# Reading a nanobody interface, substitution by substitution

The target is a polymerase beta nucleotidyltransferase domain-containing protein from Runella.

Target sequence: MQSLTTIIQYLENSLFFQTYNLEKIGIFGSVAREEDANDLDLLIDGDPSDFKKWIQFKEKIEADLAIKVDIMFEKYADPIILYRAKKDLIYATRH

Starting nanobody, numbered sequentially along the chain: QVQLQESGGGLVQAGGSLRVSCAASGRDVSNYDMAWFRQAPGKEREFLAAMTWNGRPFYGDSVRGRFTISRDYAKNSVDLQLDGLRPEDTAVYYCAAGPRRPYGFNILGLDYWGQGTQVTVSS

The predicted pose of the binder on its target:
Amino acid sequence: MQSLTTIIQYLENSLFFQTYNLEKIGIFGSVAREEDANDLDLLIDGDPSDFKKWIQFKEKIEADLAIKVDIMFEKYADPIILYRAKKDLIYATRH
Amino acid sequence: QVQLQESGGGLVQAGGSLRVSCAASGRDVSNYDMAWFRQAPGKEREFLAAMTWNGRPFYGDSVRGRFTISRDYAKNSVDLQLDGLRPEDTAVYYCAAGPRRPYGFNILGLDYWGQGTQVTVSS
Repeated sequence: MQSLTTIIQYLENSLFFQTYNLEKIGIFGSVAREEDANDLDLLIDGDPSDFKKWIQFKEKIEADLAIKVDIMFEKYADPIILYRAKKDLIYATRH
Repeated sequence: QVQLQESGGGLVQAGGSLRVSCAASGRDVSNYDMAWFRQAPGKEREFLAAMTWNGRPFYGDSVRGRFTISRDYAKNSVDLQLDGLRPEDTAVYYCAAGPRRPYGFNILGLDYWGQGTQVTVSS
């Protein structure tokens, strides 16, 4: 499951928003540009200090979609890199 | 392979200060992000602070303003200055490191962990 549409549907049909108290999950990078991708780049506006839960989140998506997942937490992002990522950004949203 | 060695833990009175250090050795460690965590008995491991390979610091919310991270690139070490210590700061303090990431600091990309150093704050 590698297309942008498939990934959005997967995330929006998941329990991740409720489980992690998220309103949205950002997709950026090659997947968001609908290019061939080696990994799925996600932007999260959540509390990264709860990192064990975020490892479980990452590993679940990797298993379900058979793709390596990289997570950028907005709180810890380099401002220049965040600015560039936001140019491609597509959101999966709660509801 | 990267190895991390923490030092500087010990016993300190409440209100006191302590400096913990983490020395990194291995291939290309100057290009690694380095971080400090702690774990108190019966609690989850908690993020404290990180210093990126290029000198950008990040702090956890619970320690903002009390702890200061610094990095010595000549020694490949990262230090955490612990000020205003309280009994609830008692924990094992762990150093972690991972290679730099294309999108900035990634708390989930810390591949290497030290053995930890005990910090005990008496009331």

Nothing here is measured in a lab: every structure and outcome is computed.

## The binder's CDR3 and CDR2 loops

Trial 1. Does Ile107Pro in CDR3 improve or worsen binding? Prediction: neither; it looks neutral. Proline keeps isoleucine's contacts with the target's Pro48, Phe51 and Phe73 and adds Tyr76, so a compact nonpolar ring seems adequate in this setting. The starting design stays.

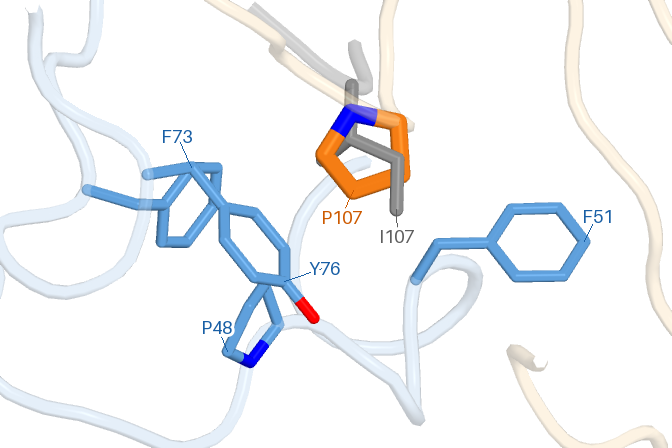
Ile107Pro beside the target's Pro48, Phe51, Phe73 and Tyr76, with the old side chain gray, the new one orange and target residues blue. Dashes in these pictures mark polar contacts in a single prediction; the text goes by what most predictions agree on, which may be fewer bonds.

Trial 2. Should the CDR3 substitutions Arg101Val, Ile107Phe and Leu108Arg go into affinity maturation? Prediction: no; they seem to undermine binding. The model cannot place this variant reliably. Leu108 had rested on the target's Phe51, Trp54, Ile55, Lys58, Ile71 and Phe73, a mostly greasy surface where arginine is plausibly unwelcome, though any of the three could be responsible.

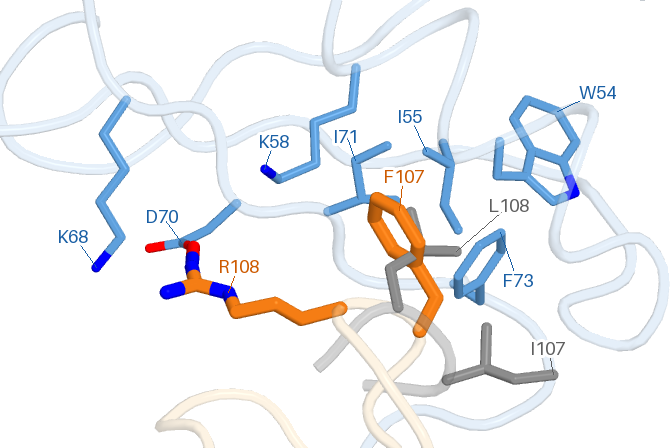
Leu108Arg and Ile107Phe near the target's Trp54, Ile55, Lys58 and Phe73.

Trial 3. Does binding survive Tyr103Lys in CDR3? Prediction: yes, intact. Tyrosine lies against the target's Phe28, Asp41, Met72 and Ile81, hydrogen-bonding to Asp41. Lysine gives up the nonpolar partners but forms salt bridges with Asp39 and Asp41, apparently an even trade. It is not kept.

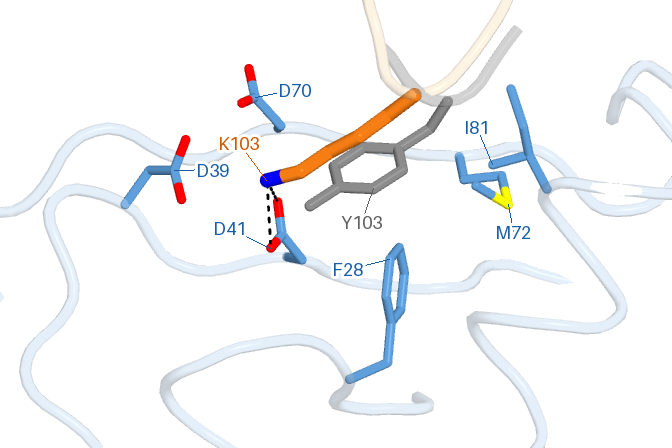
Tyr103Lys by the target's Phe28, Asp39, Asp41 and Met72.

Trial 4. True or false: Arg56Thr in CDR2, with Pro102Ile and Phe105Leu in CDR3, would favor binding. Prediction: false; binding would be unaffected. Binder positions 56 and 102 have little contact before or after. Leu105 still leans on the target's Tyr76 and adds a backbone hydrogen bond to it, but the set is not kept.

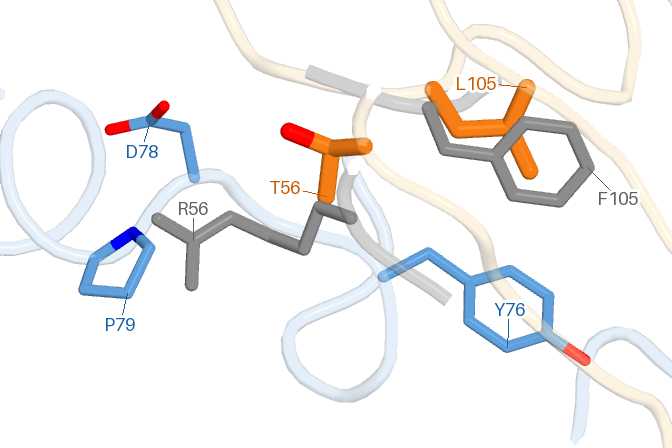
Phe105Leu and Arg56Thr near the target's Tyr76, Asp78 and Pro79.

Trial 5. Would Phe58Leu in CDR2 beat the best design so far? Prediction: probably not; they would be even. Both side chains meet the target's Tyr76, suggesting that this contact needs no aromatic ring at this stage. Phe58 stays.

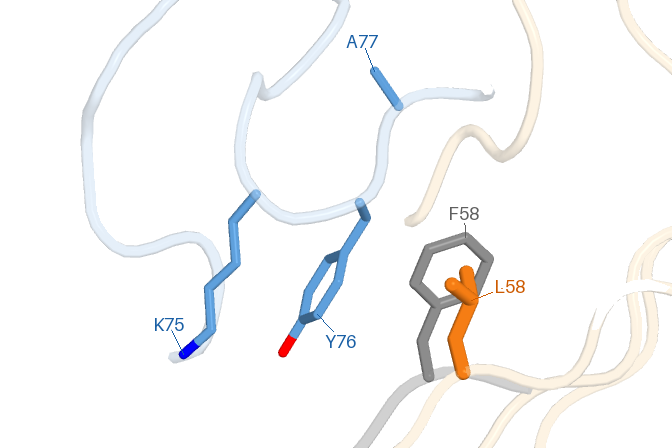
Phe58Leu beside the target's Tyr76.

## Around the target's Phe28 and Asp41

Trial 6. Is Tyr103Arg a help or a hindrance to binding? Prediction: a hindrance. No dependable complex emerges, leaving no contacts to explain why. Since lysine was tolerated, positive charge alone is an unlikely cause; arginine's bulkier tip may fit poorly.

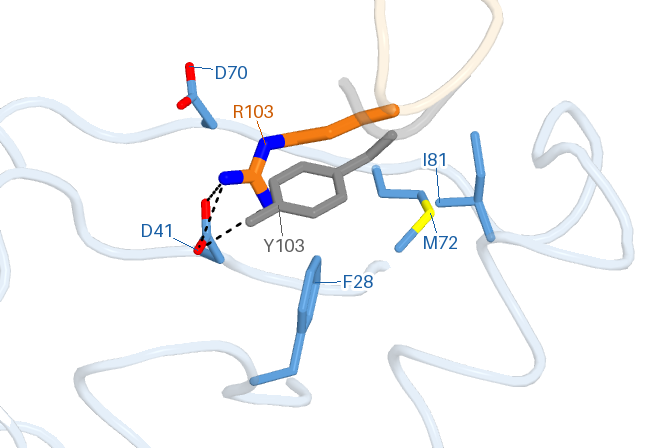
Tyr103Arg near the target's Phe28, Asp41, Asp70 and Met72.

Trial 7. Are Phe58Ile, Tyr103Gln and Gly104Glu worth carrying forward? Prediction: optional; binding seems unaffected. Ile58 still touches the target's Tyr76. Gln103 keeps Phe28 and the Asp41 hydrogen bond but loses Met72 and Ile81, while Glu104 picks up Met72 and bonds to the Asp78 backbone. Gains may offset losses, and the starting design stays.

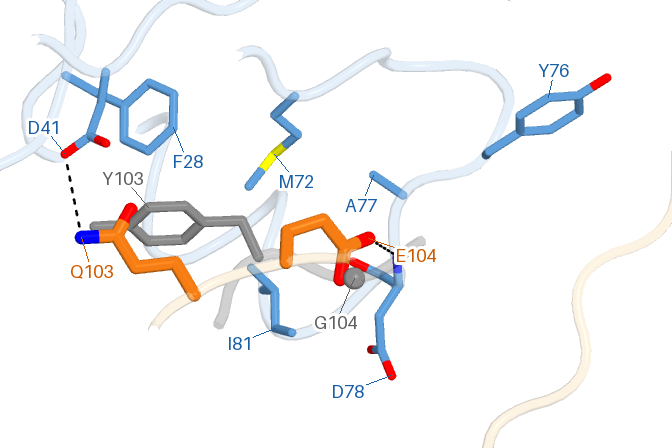
Tyr103Gln and Gly104Glu among the target's Phe28, Asp41, Met72 and Asp78.

Trial 8. Does binding hold up under Tyr59Phe in CDR2, with Tyr103Phe and Gly109Glu in CDR3? Prediction: yes, and it improves greatly. Without the hydroxyl, residue 103 loses its hydrogen bond to the target's Asp41, yet keeps its packing partners and adds Asp70. Backbone hydrogen bonds appear from Phe103 to the target's Asp78 and from Phe105 to Tyr76, suggesting a better-seated loop.

Phe59 makes no lasting contact, and Glu109 sits near the target's similarly charged Asp70. Phe103 is the tempting explanation, but its share is not isolated. All three are carried forward in the best design so far.

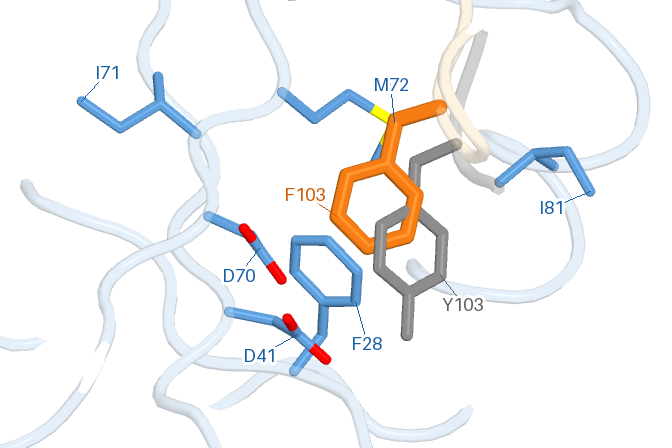
Tyr103Phe against the target's Phe28, Asp41, Asp70, Met72 and Ile81.

## Around the target's Phe51 and Trp54

Trial 9. True or false: Leu108Ile would favor binding. Prediction: true, by a wide margin. Isoleucine retains the target's Phe51, Trp54, Ile55 and Phe73 and recovers Lys58, a contact lost in trial 8. The binder's Asn106 and Ile107 also settle against Phe73, and framework Arg45 against Phe51. Branching closer to the backbone may fit this surface better and steady the neighbors. Ile108 joins the best design so far.

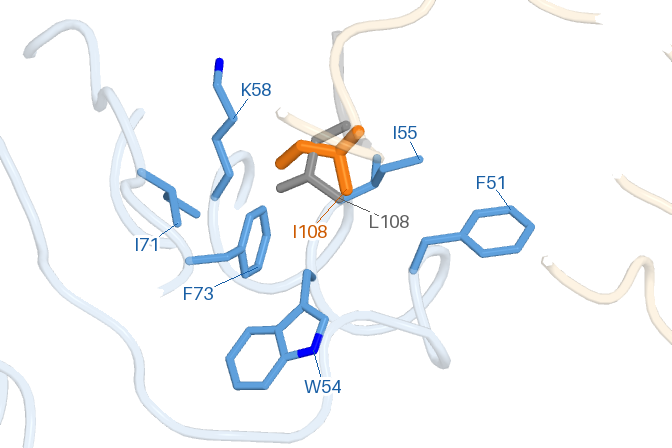
Leu108Ile against the target's Phe51, Trp54, Ile55, Lys58 and Phe73.

Trial 10. Would a variant with Pro102Gly, Asn106Asp and Ile108Leu outdo the best design so far? Prediction: probably not; it would fall short. Asp106 loses asparagine's contact with the target's Phe73 and its hydrogen bond to the Ile71 backbone. Leu108 swaps Lys58 for Ile71, and Gly102 remains peripheral. Undoing trial 9 probably contributes, despite a new salt bridge from the binder's Glu109 to the target's Lys68.

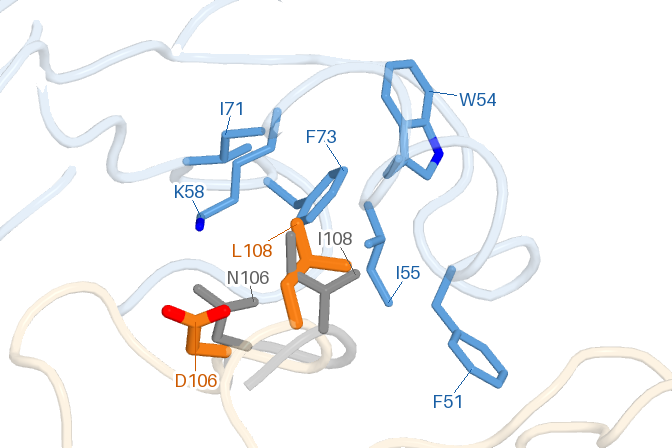
Ile108Leu and Asn106Asp near the target's Trp54, Lys58, Ile71 and Phe73.

## CDR3 along the target's Met72, Phe73 and Tyr76

Trial 11. Does Phe103Leu strengthen or weaken binding? Prediction: it weakens it sharply. Leucine reaches the target's Phe28, Asp70 and Met72 but not Asp41. The backbone bonds to the target's Asp78 and Tyr76 both disappear, so the flat ring may help position the whole loop.

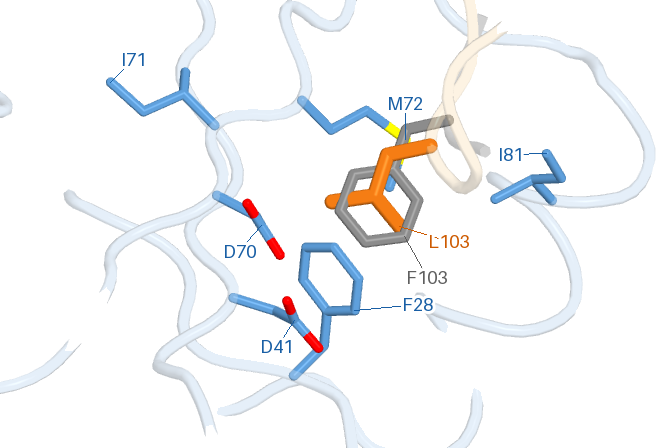
Phe103Leu by the target's Phe28, Asp41, Asp70 and Met72.

Trial 12. Should Ile107Pro be added to the best design so far? Prediction: no; it seems to undermine binding badly. Proline holds the target's Phe73 and Tyr76 but now loses Pro48 and Phe51. The same substitution was neutral in trial 1, a reminder that tolerance depends on the surrounding design.

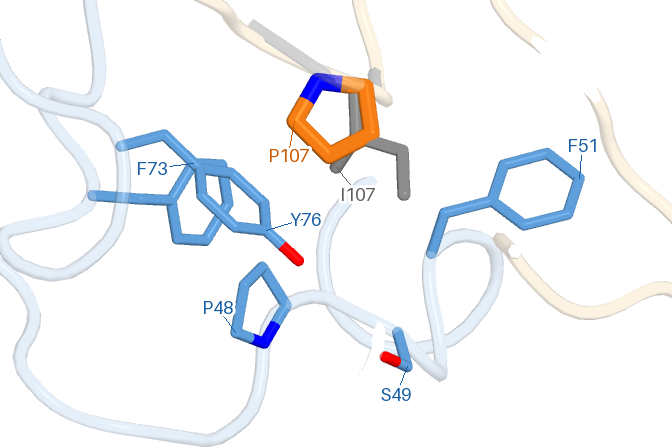
Ile107Pro near the target's Pro48, Phe51, Phe73 and Tyr76.

Trial 13. Does binding survive Phe58Ile, Phe105Val and Ile108Val? Prediction: no, it weakens greatly. Val105 only grazes the target's Tyr76, without the backbone bond, and Val108 loses Phe51 and Phe73. The binder shifts, bringing Ile58 onto the target's Pro48 and Ser49 and breaking the salt bridge from framework Asp61 to the target's Lys75. Shrinking three side chains may leave too little to hold it in place, but blame cannot be divided.

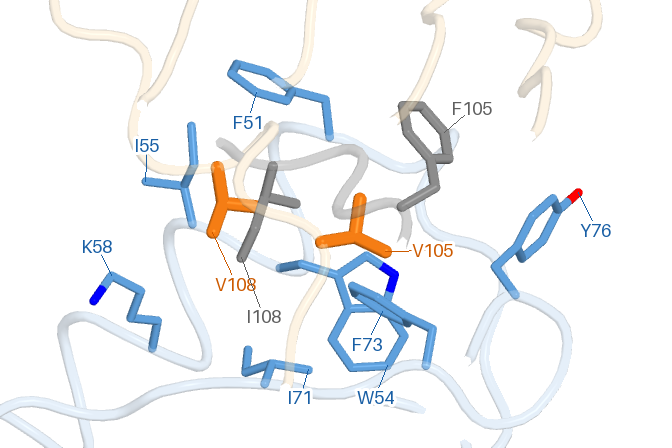
Ile108Val and Phe105Val near the target's Phe51, Trp54, Phe73 and Tyr76.

Trial 14. True or false: Phe103Ile would favor binding. Prediction: false; it would strongly disfavor it. Isoleucine touches only the target's Ile71 and Met72, losing Phe28, Asp41, Asp70 and the backbone bond to Asp78. As with leucine, being hydrophobic seems insufficient without the ring's shape and reach.

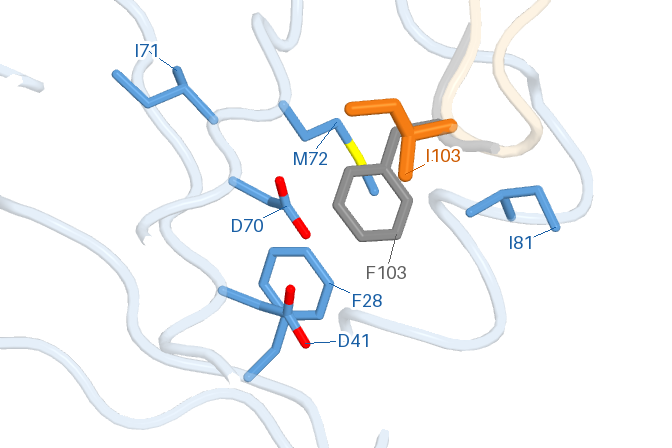
Phe103Ile near the target's Phe28, Asp41, Ile71 and Met72.

## Around the target's Lys58 and Pro48

Trial 15. If Glu109Arg were built, would it beat the best design so far? Prediction: probably not; it would fall far short. Glutamate merely brushes the target's Lys58, yet with arginine the model finds no convincing arrangement. Repulsion from the target's Lys58 and Lys68 is possible, though the contacts do not establish it.

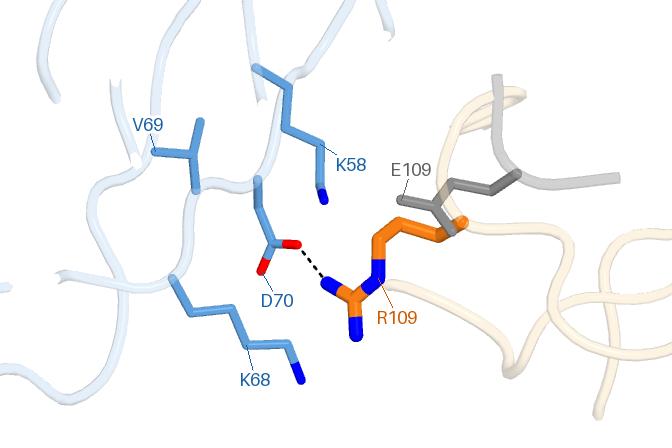
Glu109Arg near the target's Lys58, Lys68 and Asp70.

Trial 16. Does Ile107Met improve or worsen binding? Prediction: it worsens it considerably. Methionine keeps the target's Pro48, Phe51 and Tyr76 but trades Phe73 for Ser49, and the binder's Phe105 loses its backbone bond to Tyr76. A flexible chain may brace the loop less well than branched isoleucine.

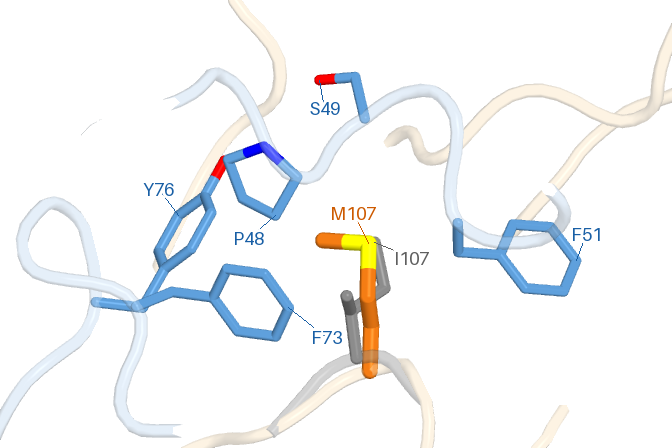
Ile107Met among the target's Pro48, Ser49, Phe51, Phe73 and Tyr76.

## The target's loop around Tyr76

Trial 17. Does Phe58Trp belong in affinity maturation? Prediction: no; it seems to damage binding severely. Tryptophan keeps the target's Tyr76 and adds Ala77, so the contacts do not explain the drop. The larger ring may simply sit awkwardly.

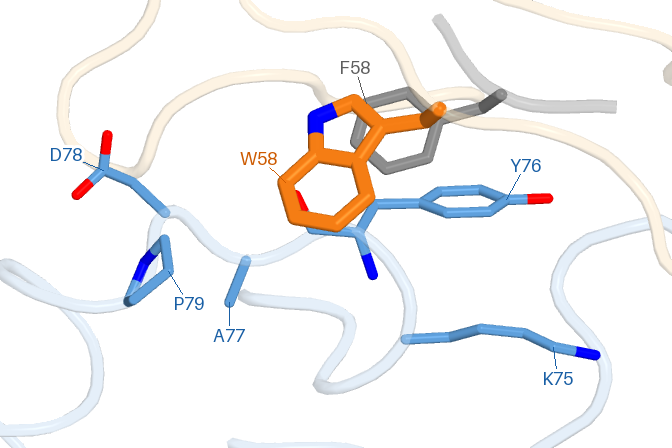
Phe58Trp beside the target's Tyr76 and Ala77.

Trial 18. Does binding come through Phe58Val intact? Prediction: no, it weakens. Valine still touches the target's Tyr76, as do the binder's Phe47 and Arg56 now, but Phe105 loses its backbone bond to that residue. Leucine was tolerated in the starting design, so valine may be too small, or the improved interface more demanding.

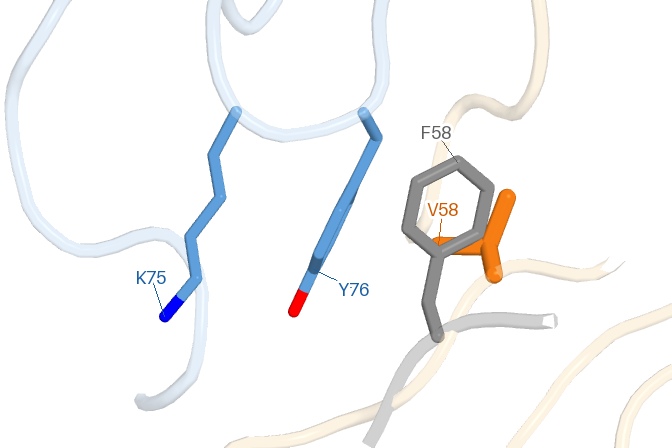
Phe58Val beside the target's Lys75 and Tyr76.

Trial 19. True or false: Pro102His, Phe103Trp and Gly104Arg would favor binding. Prediction: false; they would heavily disfavor it. The complex cannot be modelled with confidence. All three enlarge a stretch of CDR3 that runs close to the target's Tyr76, Ala77, Asp78 and Ile81. Crowding is plausible, but no single substitution can be blamed.

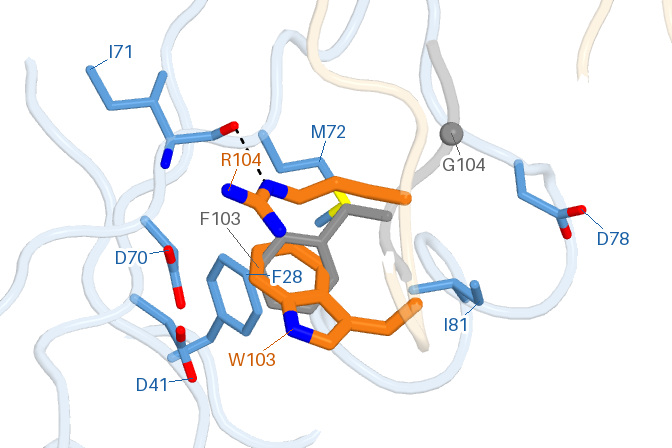
Phe103Trp and Gly104Arg near the target's Phe28, Asp41, Met72 and Asp78.

## What this target wants

The best design overall comes from trial 9 and carries Tyr59Phe, Tyr103Phe, Leu108Ile and Gly109Glu. Its interface is modelled with confidence, and its predicted binding is far better than the start's.

Final sequence: QVQLQESGGGLVQAGGSLRVSCAASGRDVSNYDMAWFRQAPGKEREFLAAMTWNGRPFFGDSVRGRFTISRDYAKNSVDLQLDGLRPEDTAVYYCAAGPRRPFGFNIIELDYWGQGTQVTVSS

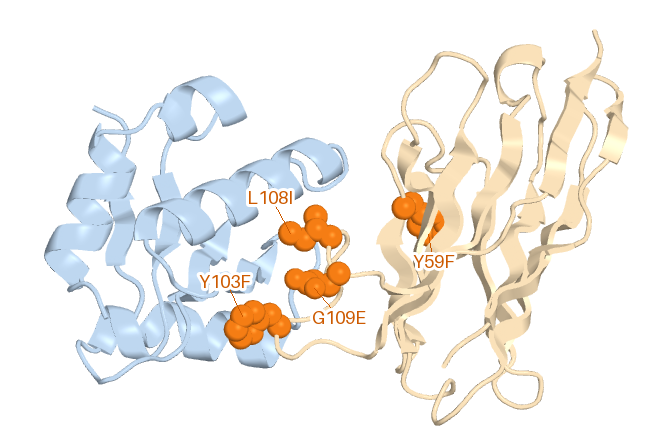
The final complex, target pale blue and binder pale orange, with side chains that differ from the start as orange spheres.

The predictions favor a closely fitted, largely hydrophobic CDR3. They prefer phenylalanine at binder position 103, across the target's Phe28, Asp41, Asp70 and Met72. They prefer isoleucine at both 107 and 108: the first spans the target's Pro48, Phe51, Phe73 and Tyr76, while the second shares Phe51 and Phe73 and reaches Trp54, Ile55 and Lys58.

The favored design also has Phe58 and Phe105 against the target's Tyr76, and hydrogen bonds from binder residues 103, 105 and 106 to the target's backbone. In the framework, Phe37 and Arg45 cover the target's Phe51, while Glu44 and Asp61 pair with its Lys52 and Lys75, though none of these was varied.

The predictions argue against arginine at binder positions 103 and 109 and, once the interface is refined, against leucine or isoleucine at 103, proline or methionine at 107, and tryptophan or valine at 58. Most of these swap one nonpolar side chain for another, so the modelled interface appears to reward shape as well as hydrophobicity.